The binder discussed here covers a patch of short strands and connecting loops on a cyclic nucleotide-binding domain-containing protein from Mycobacterium ulcerans. The surface is largely nonpolar, with exposed backbone and a few charged side chains.

Target sequence: MAGIGDGALRELADTAKVLAAPDGALITCEGDHGDTYYVILEGAAQVLDDDTAVHHLGPGEGFGEQAILRDVPRTATVRAVGDTTLVAVDREAFQRARR

Starting nanobody sequence: DVQLVESGGGLVQAGGSLRVSCAASGRTSSIYAMGWFRQAPGKEREFVAAINWIGGTTYYADSVKGRFTISRDSAKNTVYLQMNSLKPEDTAVYYCAASVRVSTEPYLPESYVTYWGQGTQVTVSS

In silico complex, binder last:
Amino acid sequence: MAGIGDGALRELADTAKVLAAPDGALITCEGDHGDTYYVILEGAAQVLDDDTAVHHLGPGEGFGEQAILRDVPRTATVRAVGDTTLVAVDREAFQRARR
Amino acid sequence: DVQLVESGGGLVQAGGSLRVSCAASGRTSSIYAMGWFRQAPGKEREFVAAINWIGGTTYYADSVKGRFTISRDSAKNTVYLQMNSLKPEDTAVYYCAASVRVSTEPYLPESYVTYWGQGTQVTVSS
């Protein structure tokens, strides 16, 4: 994963869950409760506004931090583009990795 | 759209076994997980078992753990529920369920279910 130091990456991988999202699967849904931050390891995703793709995400990019940082419902729906491998990081692990 | 068709329900004596199947057809490429719910007369529908499509990780309700086994045949887009040591309280309509939503929960939340089958009746007699 680009943009994260080697030690933090190994610690994150040890404590986080790795998930496989098939093409078209919904990773987050706008309005849902969520406290999971996601990082793309392989594949891609798109951020949707009323079913229209408004932003694209690739490997090394993360999303879902607003629900954690502001304690609010998900602000966007994110859909996998092609088979996508994700690291799922809960609130505690996310806050620890920011140190 | 995805269609789910259950089969294999029927009448069985307590202590017996039964296998129900669910075949998925249509636009199945986005399915994240498939599973089974059941609803007895006068009760709310409850989770039974689920399997993630990629990786094959399984989850079970406590009431069926050790007795039921969920499995899949990805070549046929089919999910099976092998039910052993059946009890009268297992009597219910069993519904196949599929979700396109990614989940970190150790079960399939009903609110995540995108597609439902029509159900197959399982009756366990004393």
């Amino acid at each position: 994963m680009a943009g994260i130091g080697d030690g933090a990456l190994r610690e994150l991988a040890d404590t986080a869950k790795v998930l496989a999202a098939p093409d078209g699967a919904l990773i987050t849904c706008e309005g849902d409760h969520g406290d999971t931050y996601y990082v793309i390891l392989e594949g891609a995703a798109q951020v949707l506004d009323d079913d229209t793709a408004v932003h694209h995400l690739g490997p090394g990019e993360g999303f879902g931090e607003q629900a954690i940082l502001r304690d609010v419902p998900r602000t966007a729906t994110v859909r996998a583009v092609g088979d996508t491998t994700l690291v799922a990081v809960d609130r505690e692990a996310f806050q620890r990795a920011r140190r | 759209d995805v269609q789910l068709v259950e089969s294999g329900g029927g009448l069985v004596q307590a202590g017996g076994s039964l296998r129900v199947s669910c075949a998925a057809s249509g636009r199945t490429s986005s399915i994240y997980a498939m599973g089974w719910f059941r609803q007895a007369p006068g009760k709310e529908r409850e989770f039974v078992a689920a399997i993630n499509w990629i990786g094959g990780t399984t989850y079970y309700a406590d009431s069926v753990k050790g007795r039921f086994t969920i499995s899949r045949d990805s070549a046929k887009n089919t999910v099976y529920l092998q039910m052993n040591s059946l009890k009268p309280e297992d009597t219910a309509v069993y519904y196949c369920a599929a979700s396109v939503r990614v989940s970190t929960e150790p079960y399939l939340p009903e609110s995540y279910v995108t597609y439902w089958g029509q159900g197959t009746q399982v009756t366990v007699s004393s």

Both chains are numbered sequentially, without an antibody numbering scheme. The nanobody's CDR3 lies along the strand containing target Leu26, while CDR1 and CDR2 sit around target Pro22. Each variant is built on, and compared with, the best design so far, called the template. All structures and outcomes are computational predictions, and none has been checked by experiment.

The first variant combines S30F in CDR1 with V100I in CDR3 and performs on a par with the template, which stays in place. Binder Ser30 rests against target Gly24, and the larger phenylalanine also reaches Asp23. Ile100, like valine, shares a backbone hydrogen bond with target Leu26 and nestles against it. The extra bulk is accommodated without a net gain.

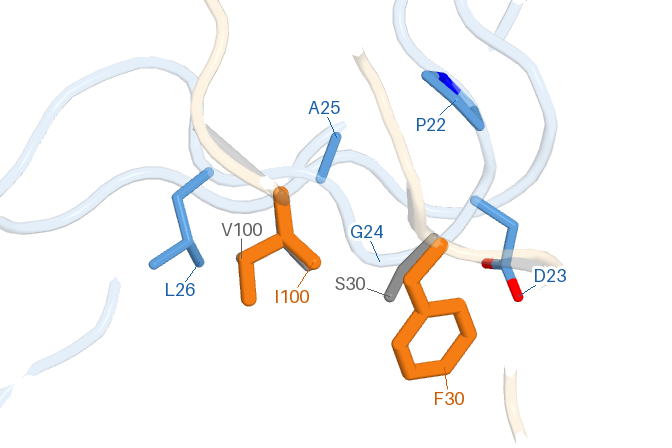
S30F and V100I beside target Asp23, Gly24 and Leu26, with old side chains in gray, new ones in orange and target residues in blue. Here and below, any dashes link polar atoms that lie close in one sampled model; the discussion ignores those that don't recur across predictions.

Pairing S29L with R101H underperforms by a wide margin in silico, and the model cannot place the nanobody reliably. In the template, Ser29 only grazes target Pro22 and Asp23, whereas Arg101 lies against target Cys29 and forms a salt bridge with Asp32. Histidine is shorter and mostly neutral, so a lost salt bridge is plausible, although S29L may contribute.

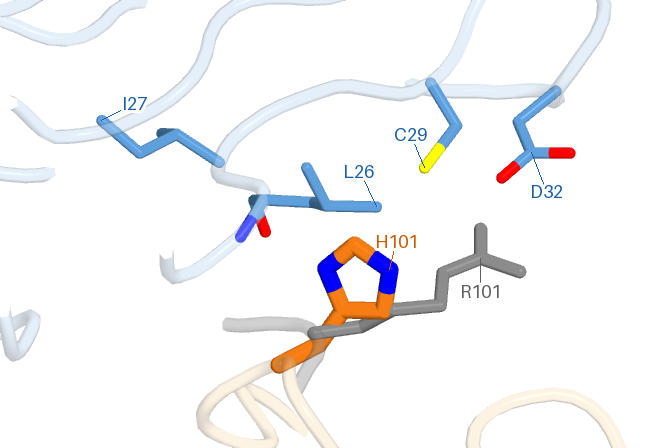
R101H overlaid on the template's pose, near target Leu26, Cys29 and Asp32.

V102G with S103P, both in CDR3, also underperforms severely, leaving no dependable binding mode. Binder Val102 touches target Ala21, Leu26 and Ile27 and hydrogen-bonds to the Leu26 backbone, while Ser103 just skims Leu19. Glycine removes the nonpolar side chain and proline constrains the neighboring backbone. Either could unsettle the loop.

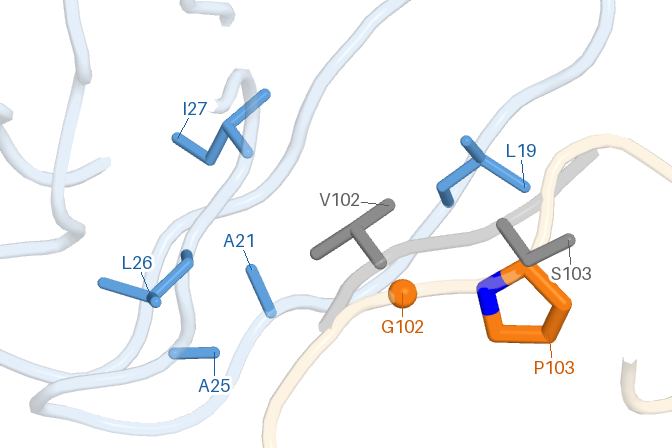
V102G and S103P overlaid on the template's pose, near target Leu19, Ala21, Leu26 and Ile27.

Combining Y32R with R101H falls far below the template, and the docking becomes uncertain. Binder Tyr32, in CDR1, lightly touches target Leu19, Ala20 and Pro22, a nonpolar setting that offers little to an arginine. Since the variant also gives up Arg101, the two effects cannot be separated.

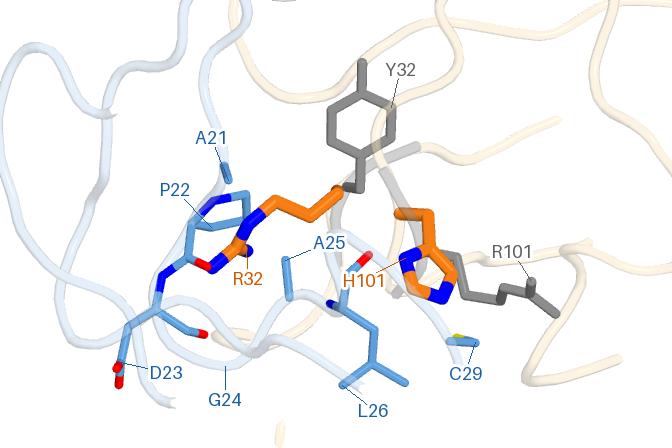
Y32R and R101H overlaid on the template's pose, near target Pro22, Leu26 and Cys29.

The variant carrying I31L and V100G underperforms heavily and has no reliable placement. I31L is a conservative change where the binder only brushes target Pro22. V100G is the likelier cause, because glycine has no side chain to lay against target Leu26 and may loosen the hydrogen-bonded backbone.

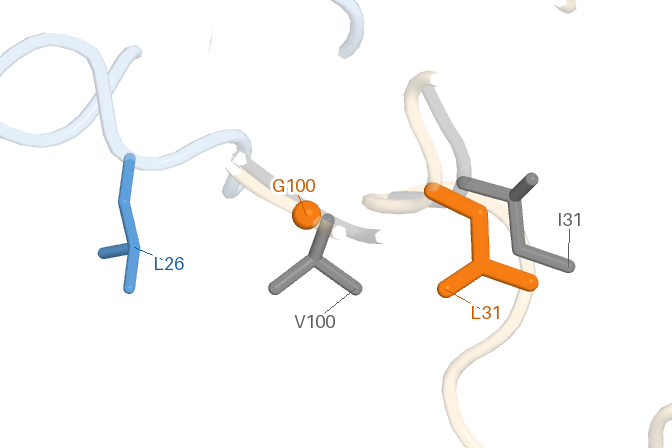
V100G and I31L, with target Leu26.

R101Y, on its own, underperforms sharply in silico, with no well-defined complex. Tyrosine could in principle cover target Cys29, but it has no positive charge to offer Asp32. This single substitution shows that position 101 is sensitive in itself.

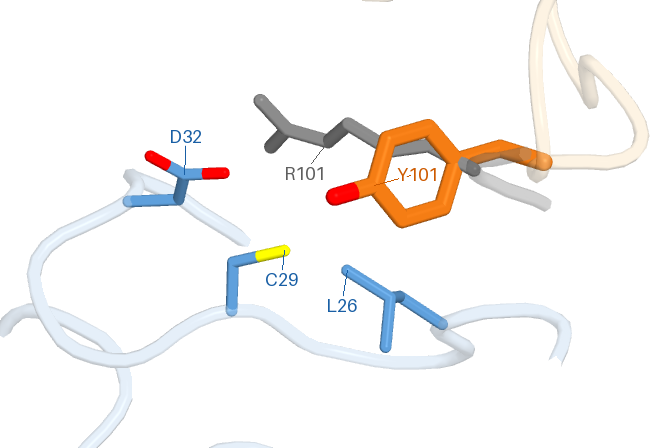
R101Y overlaid on the template's pose, near target Leu26, Cys29 and Asp32.

With I31E and Y32E, the design drops far behind and the model finds no convincing arrangement. Two hydrophobic CDR1 residues near target Pro22 become carboxylates. Stripping water from these charges against a nonpolar surface would be costly, and nearby target Asp23 may repel them.

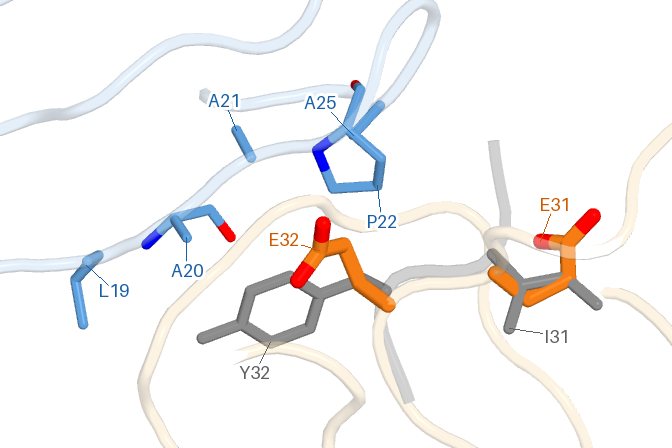
I31E and Y32E overlaid on the template's pose, near target Leu19, Ala20 and Pro22.

S30Y together with Y32D likewise underperforms greatly, with the nanobody's position unresolved. An aromatic ring beside target Gly24 was accommodated in the Phe30 variant, so suspicion falls more on Y32D, which trades the ring near target Leu19 and Ala20 for a short, charged group.

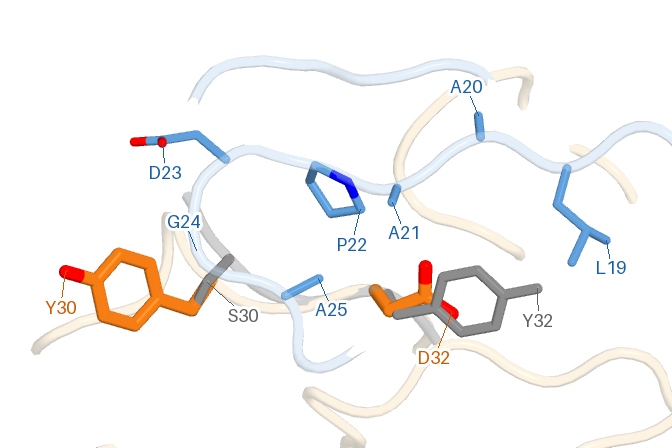
S30Y and Y32D near target Ala20, Pro22, Asp23 and Gly24.

S29T plus S103P underperforms markedly and yields no trustworthy pose. Both serines make only glancing contacts, Ser29 with target Pro22 and Asp23, and Ser103 with Leu19, so lost contacts hardly explain the result. Proline may distort the backbone next to binder Val102, which would fit both variants containing S103P, but it is never tested alone.

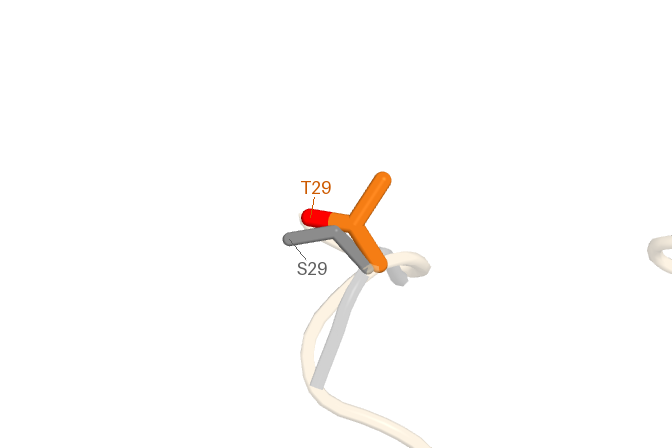
S29T overlaid on the template's pose, with no target residue close enough to be drawn.

I54V in CDR2 with T104A in CDR3 outperforms the template in silico, and both substitutions are carried forward. Binder Ile54 leans on target Ala20 and Pro22, while the shorter valine keeps only Ala20. Ala104 preserves the hydrogen bond from its backbone to target Lys17, which needs no threonine side chain. Smaller residues may let the loops settle more easily, though no new contact accounts for the gain and neither substitution can be credited individually.

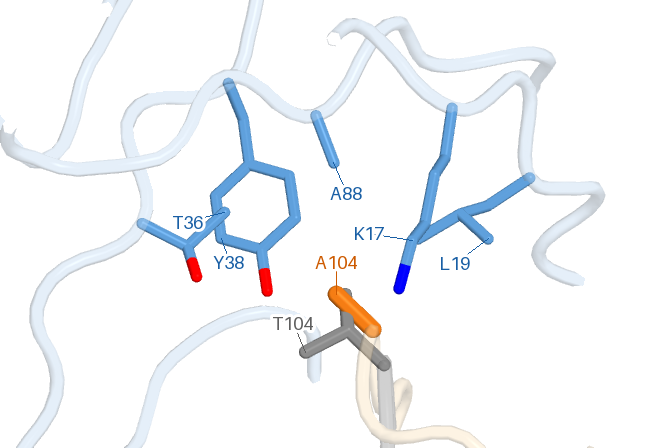
T104A near target Lys17, Leu19 and Tyr38.

The combination of I31T and Y112F outperforms this updated design and becomes the template. Binder Thr31 grazes target Pro22 just as isoleucine does. In CDR3, Tyr112 has no persistent contact with the target, whereas Phe112 comes marginally within reach of Asp32. Such faint contacts leave the improvement unexplained.

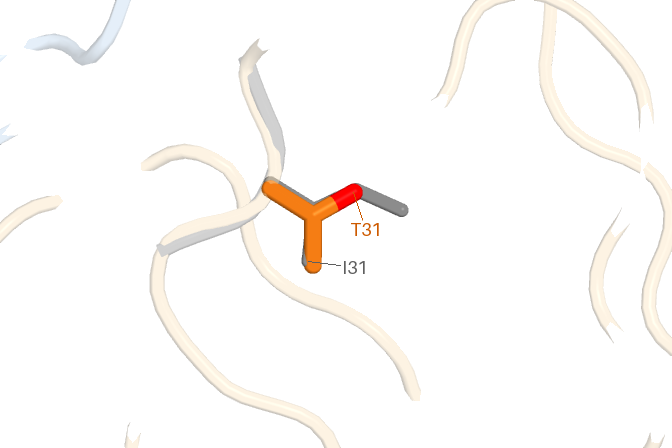
I31T, with no target residue close enough to be drawn.

Y32L with R101G underperforms drastically, and no credible complex emerges. In the current template, Tyr32 sits against target Ala20, and Arg101 contacts target Leu26 and Cys29 while pairing with Asp32. Leucine lacks the flat ring, and glycine offers neither a side chain nor a charge, so both sites probably suffer.

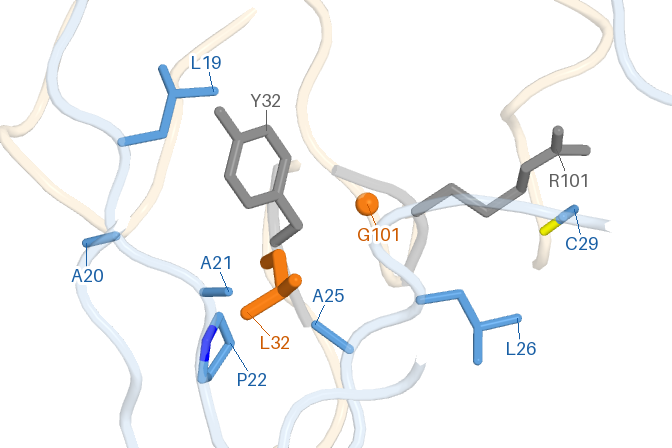
Y32L and R101G overlaid on the template's pose, near target Ala20, Leu26 and Cys29.

Y32F alone underperforms by a large margin, again without a reliable placement. Phenylalanine retains the ring that meets target Ala20 and lacks only the hydroxyl. Tyrosine itself therefore seems to be needed, consistent with every other replacement here, although its contacts do not reveal what the hydroxyl does.

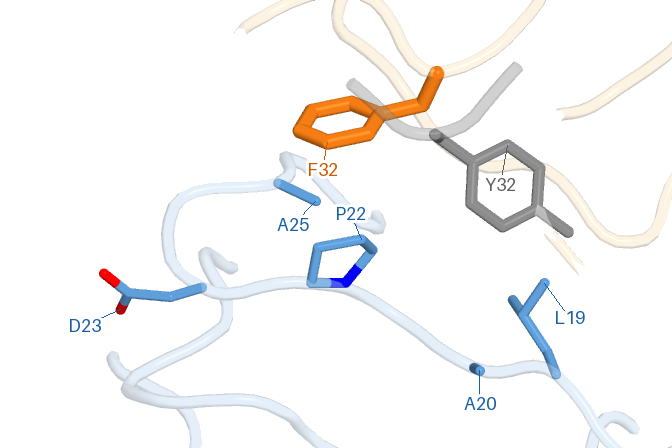
Y32F near target Leu19, Ala20 and Pro22.

The single substitution R101M falls far short in silico and leaves the binding mode undefined. Methionine resembles the long, flexible stem of arginine that lies on target Leu26 and Cys29, but it cannot form the salt bridge with Asp32. Together with the histidine, tyrosine and glycine variants, this suggests that the position needs a positive charge with long reach.

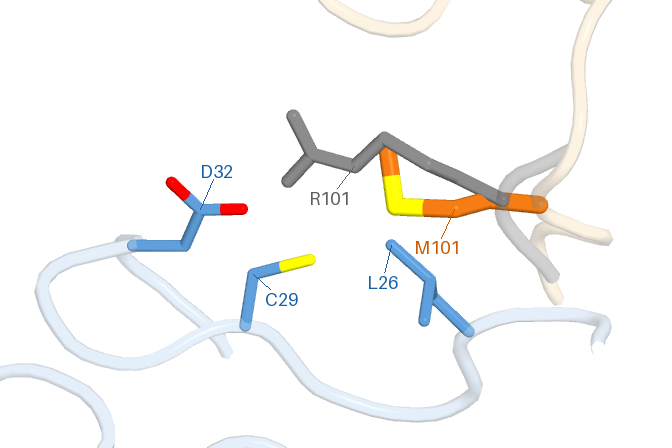
R101M overlaid on the template's pose, near target Leu26, Cys29 and Asp32.

P106D, in CDR3, outperforms the template and is adopted. Binder Pro106 makes no lasting contact with the target, while aspartate lightly touches target Lys17. Attraction between opposite charges is a reasonable explanation, though the contact falls short of a salt bridge. Removing proline may also relax the loop.

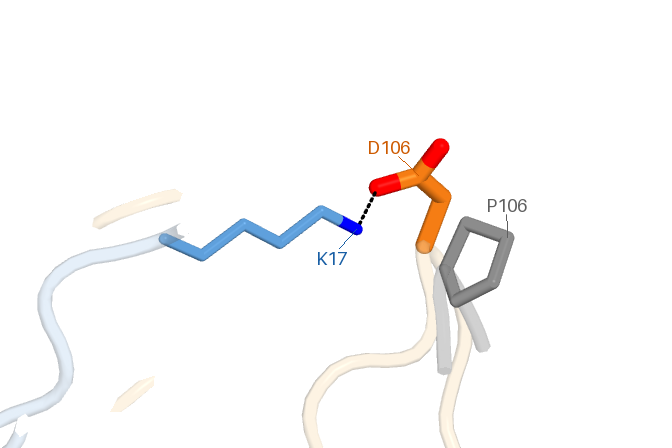
P106D beside target Lys17.

V100W underperforms strongly in silico. Binder Trp100 keeps the backbone hydrogen bond with target Leu26 but loses the close packing that valine makes there. With isoleucine tolerated and the glycine variant far behind, the site appears to suit a medium-sized, branched side chain.

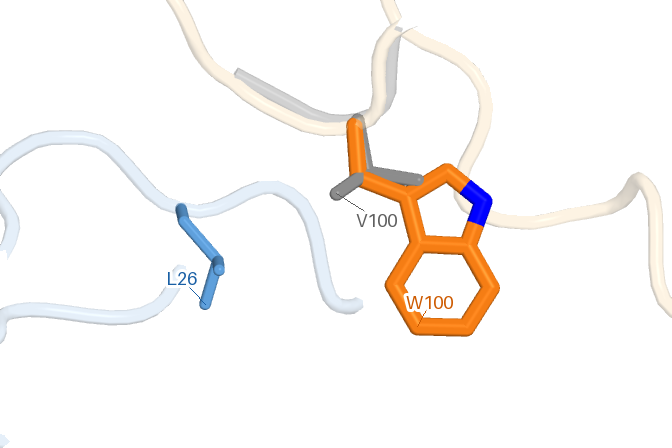
V100W beside target Leu26.

D106L underperforms, though less steeply, and the template keeps Asp106. Leucine brushes target Lys17 much as aspartate does, but carries no charge. Since aspartate beats both proline and leucine, its advantage probably comes from charge or polarity rather than simply from the absence of proline.

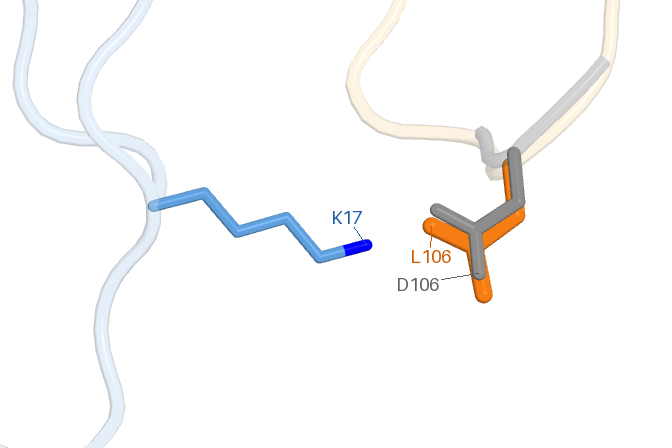
D106L beside target Lys17.

The best design overall carries I31T, I54V, T104A, P106D and Y112F. It far outperforms the starting nanobody in silico, with a moderately confident predicted interface. The original CDR3 contacts persist, binder Tyr32 rests on target Ala20, and binder Ser30 hydrogen-bonds to the backbone of target Asp23.

Final nanobody sequence: DVQLVESGGGLVQAGGSLRVSCAASGRTSSTYAMGWFRQAPGKEREFVAAINWVGGTTYYADSVKGRFTISRDSAKNTVYLQMNSLKPEDTAVYYCAASVRVSAEDYLPESFVTYWGQGTQVTVSS

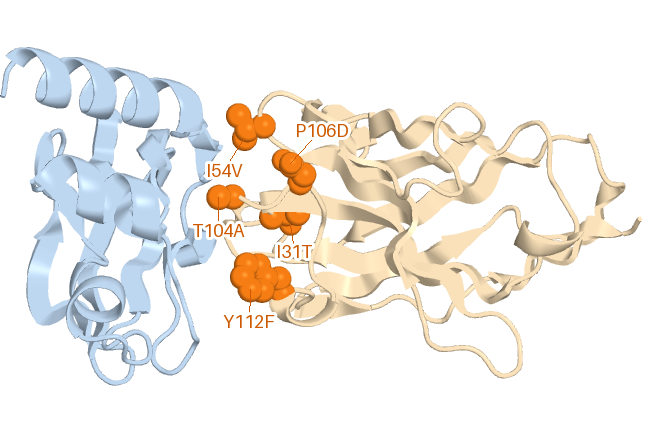
The final complex, with the target in pale blue, the binder in pale orange and side chains that differ from the start as orange spheres.

For this target, the predictions favor a CDR3 that pairs its backbone with target Leu26 through binder positions 100 and 102. Position 100 suits valine or isoleucine, and Val102 covers target Ala21, Leu26 and Ile27. Between them, Arg101 supplies the salt bridge to target Asp32, while in CDR1, position 32 calls specifically for tyrosine against target Ala20. At the margins, the predictions favor an aspartate at 106 near target Lys17 and, as pairs, Val54 with Ala104 and Thr31 with Phe112. They argue against replacing Arg101 or Tyr32 and against tryptophan at 100. On the weaker evidence of combined substitutions, glycine at 100 or 102, proline at 103 and acidic residues at 31 and 32 are also best avoided.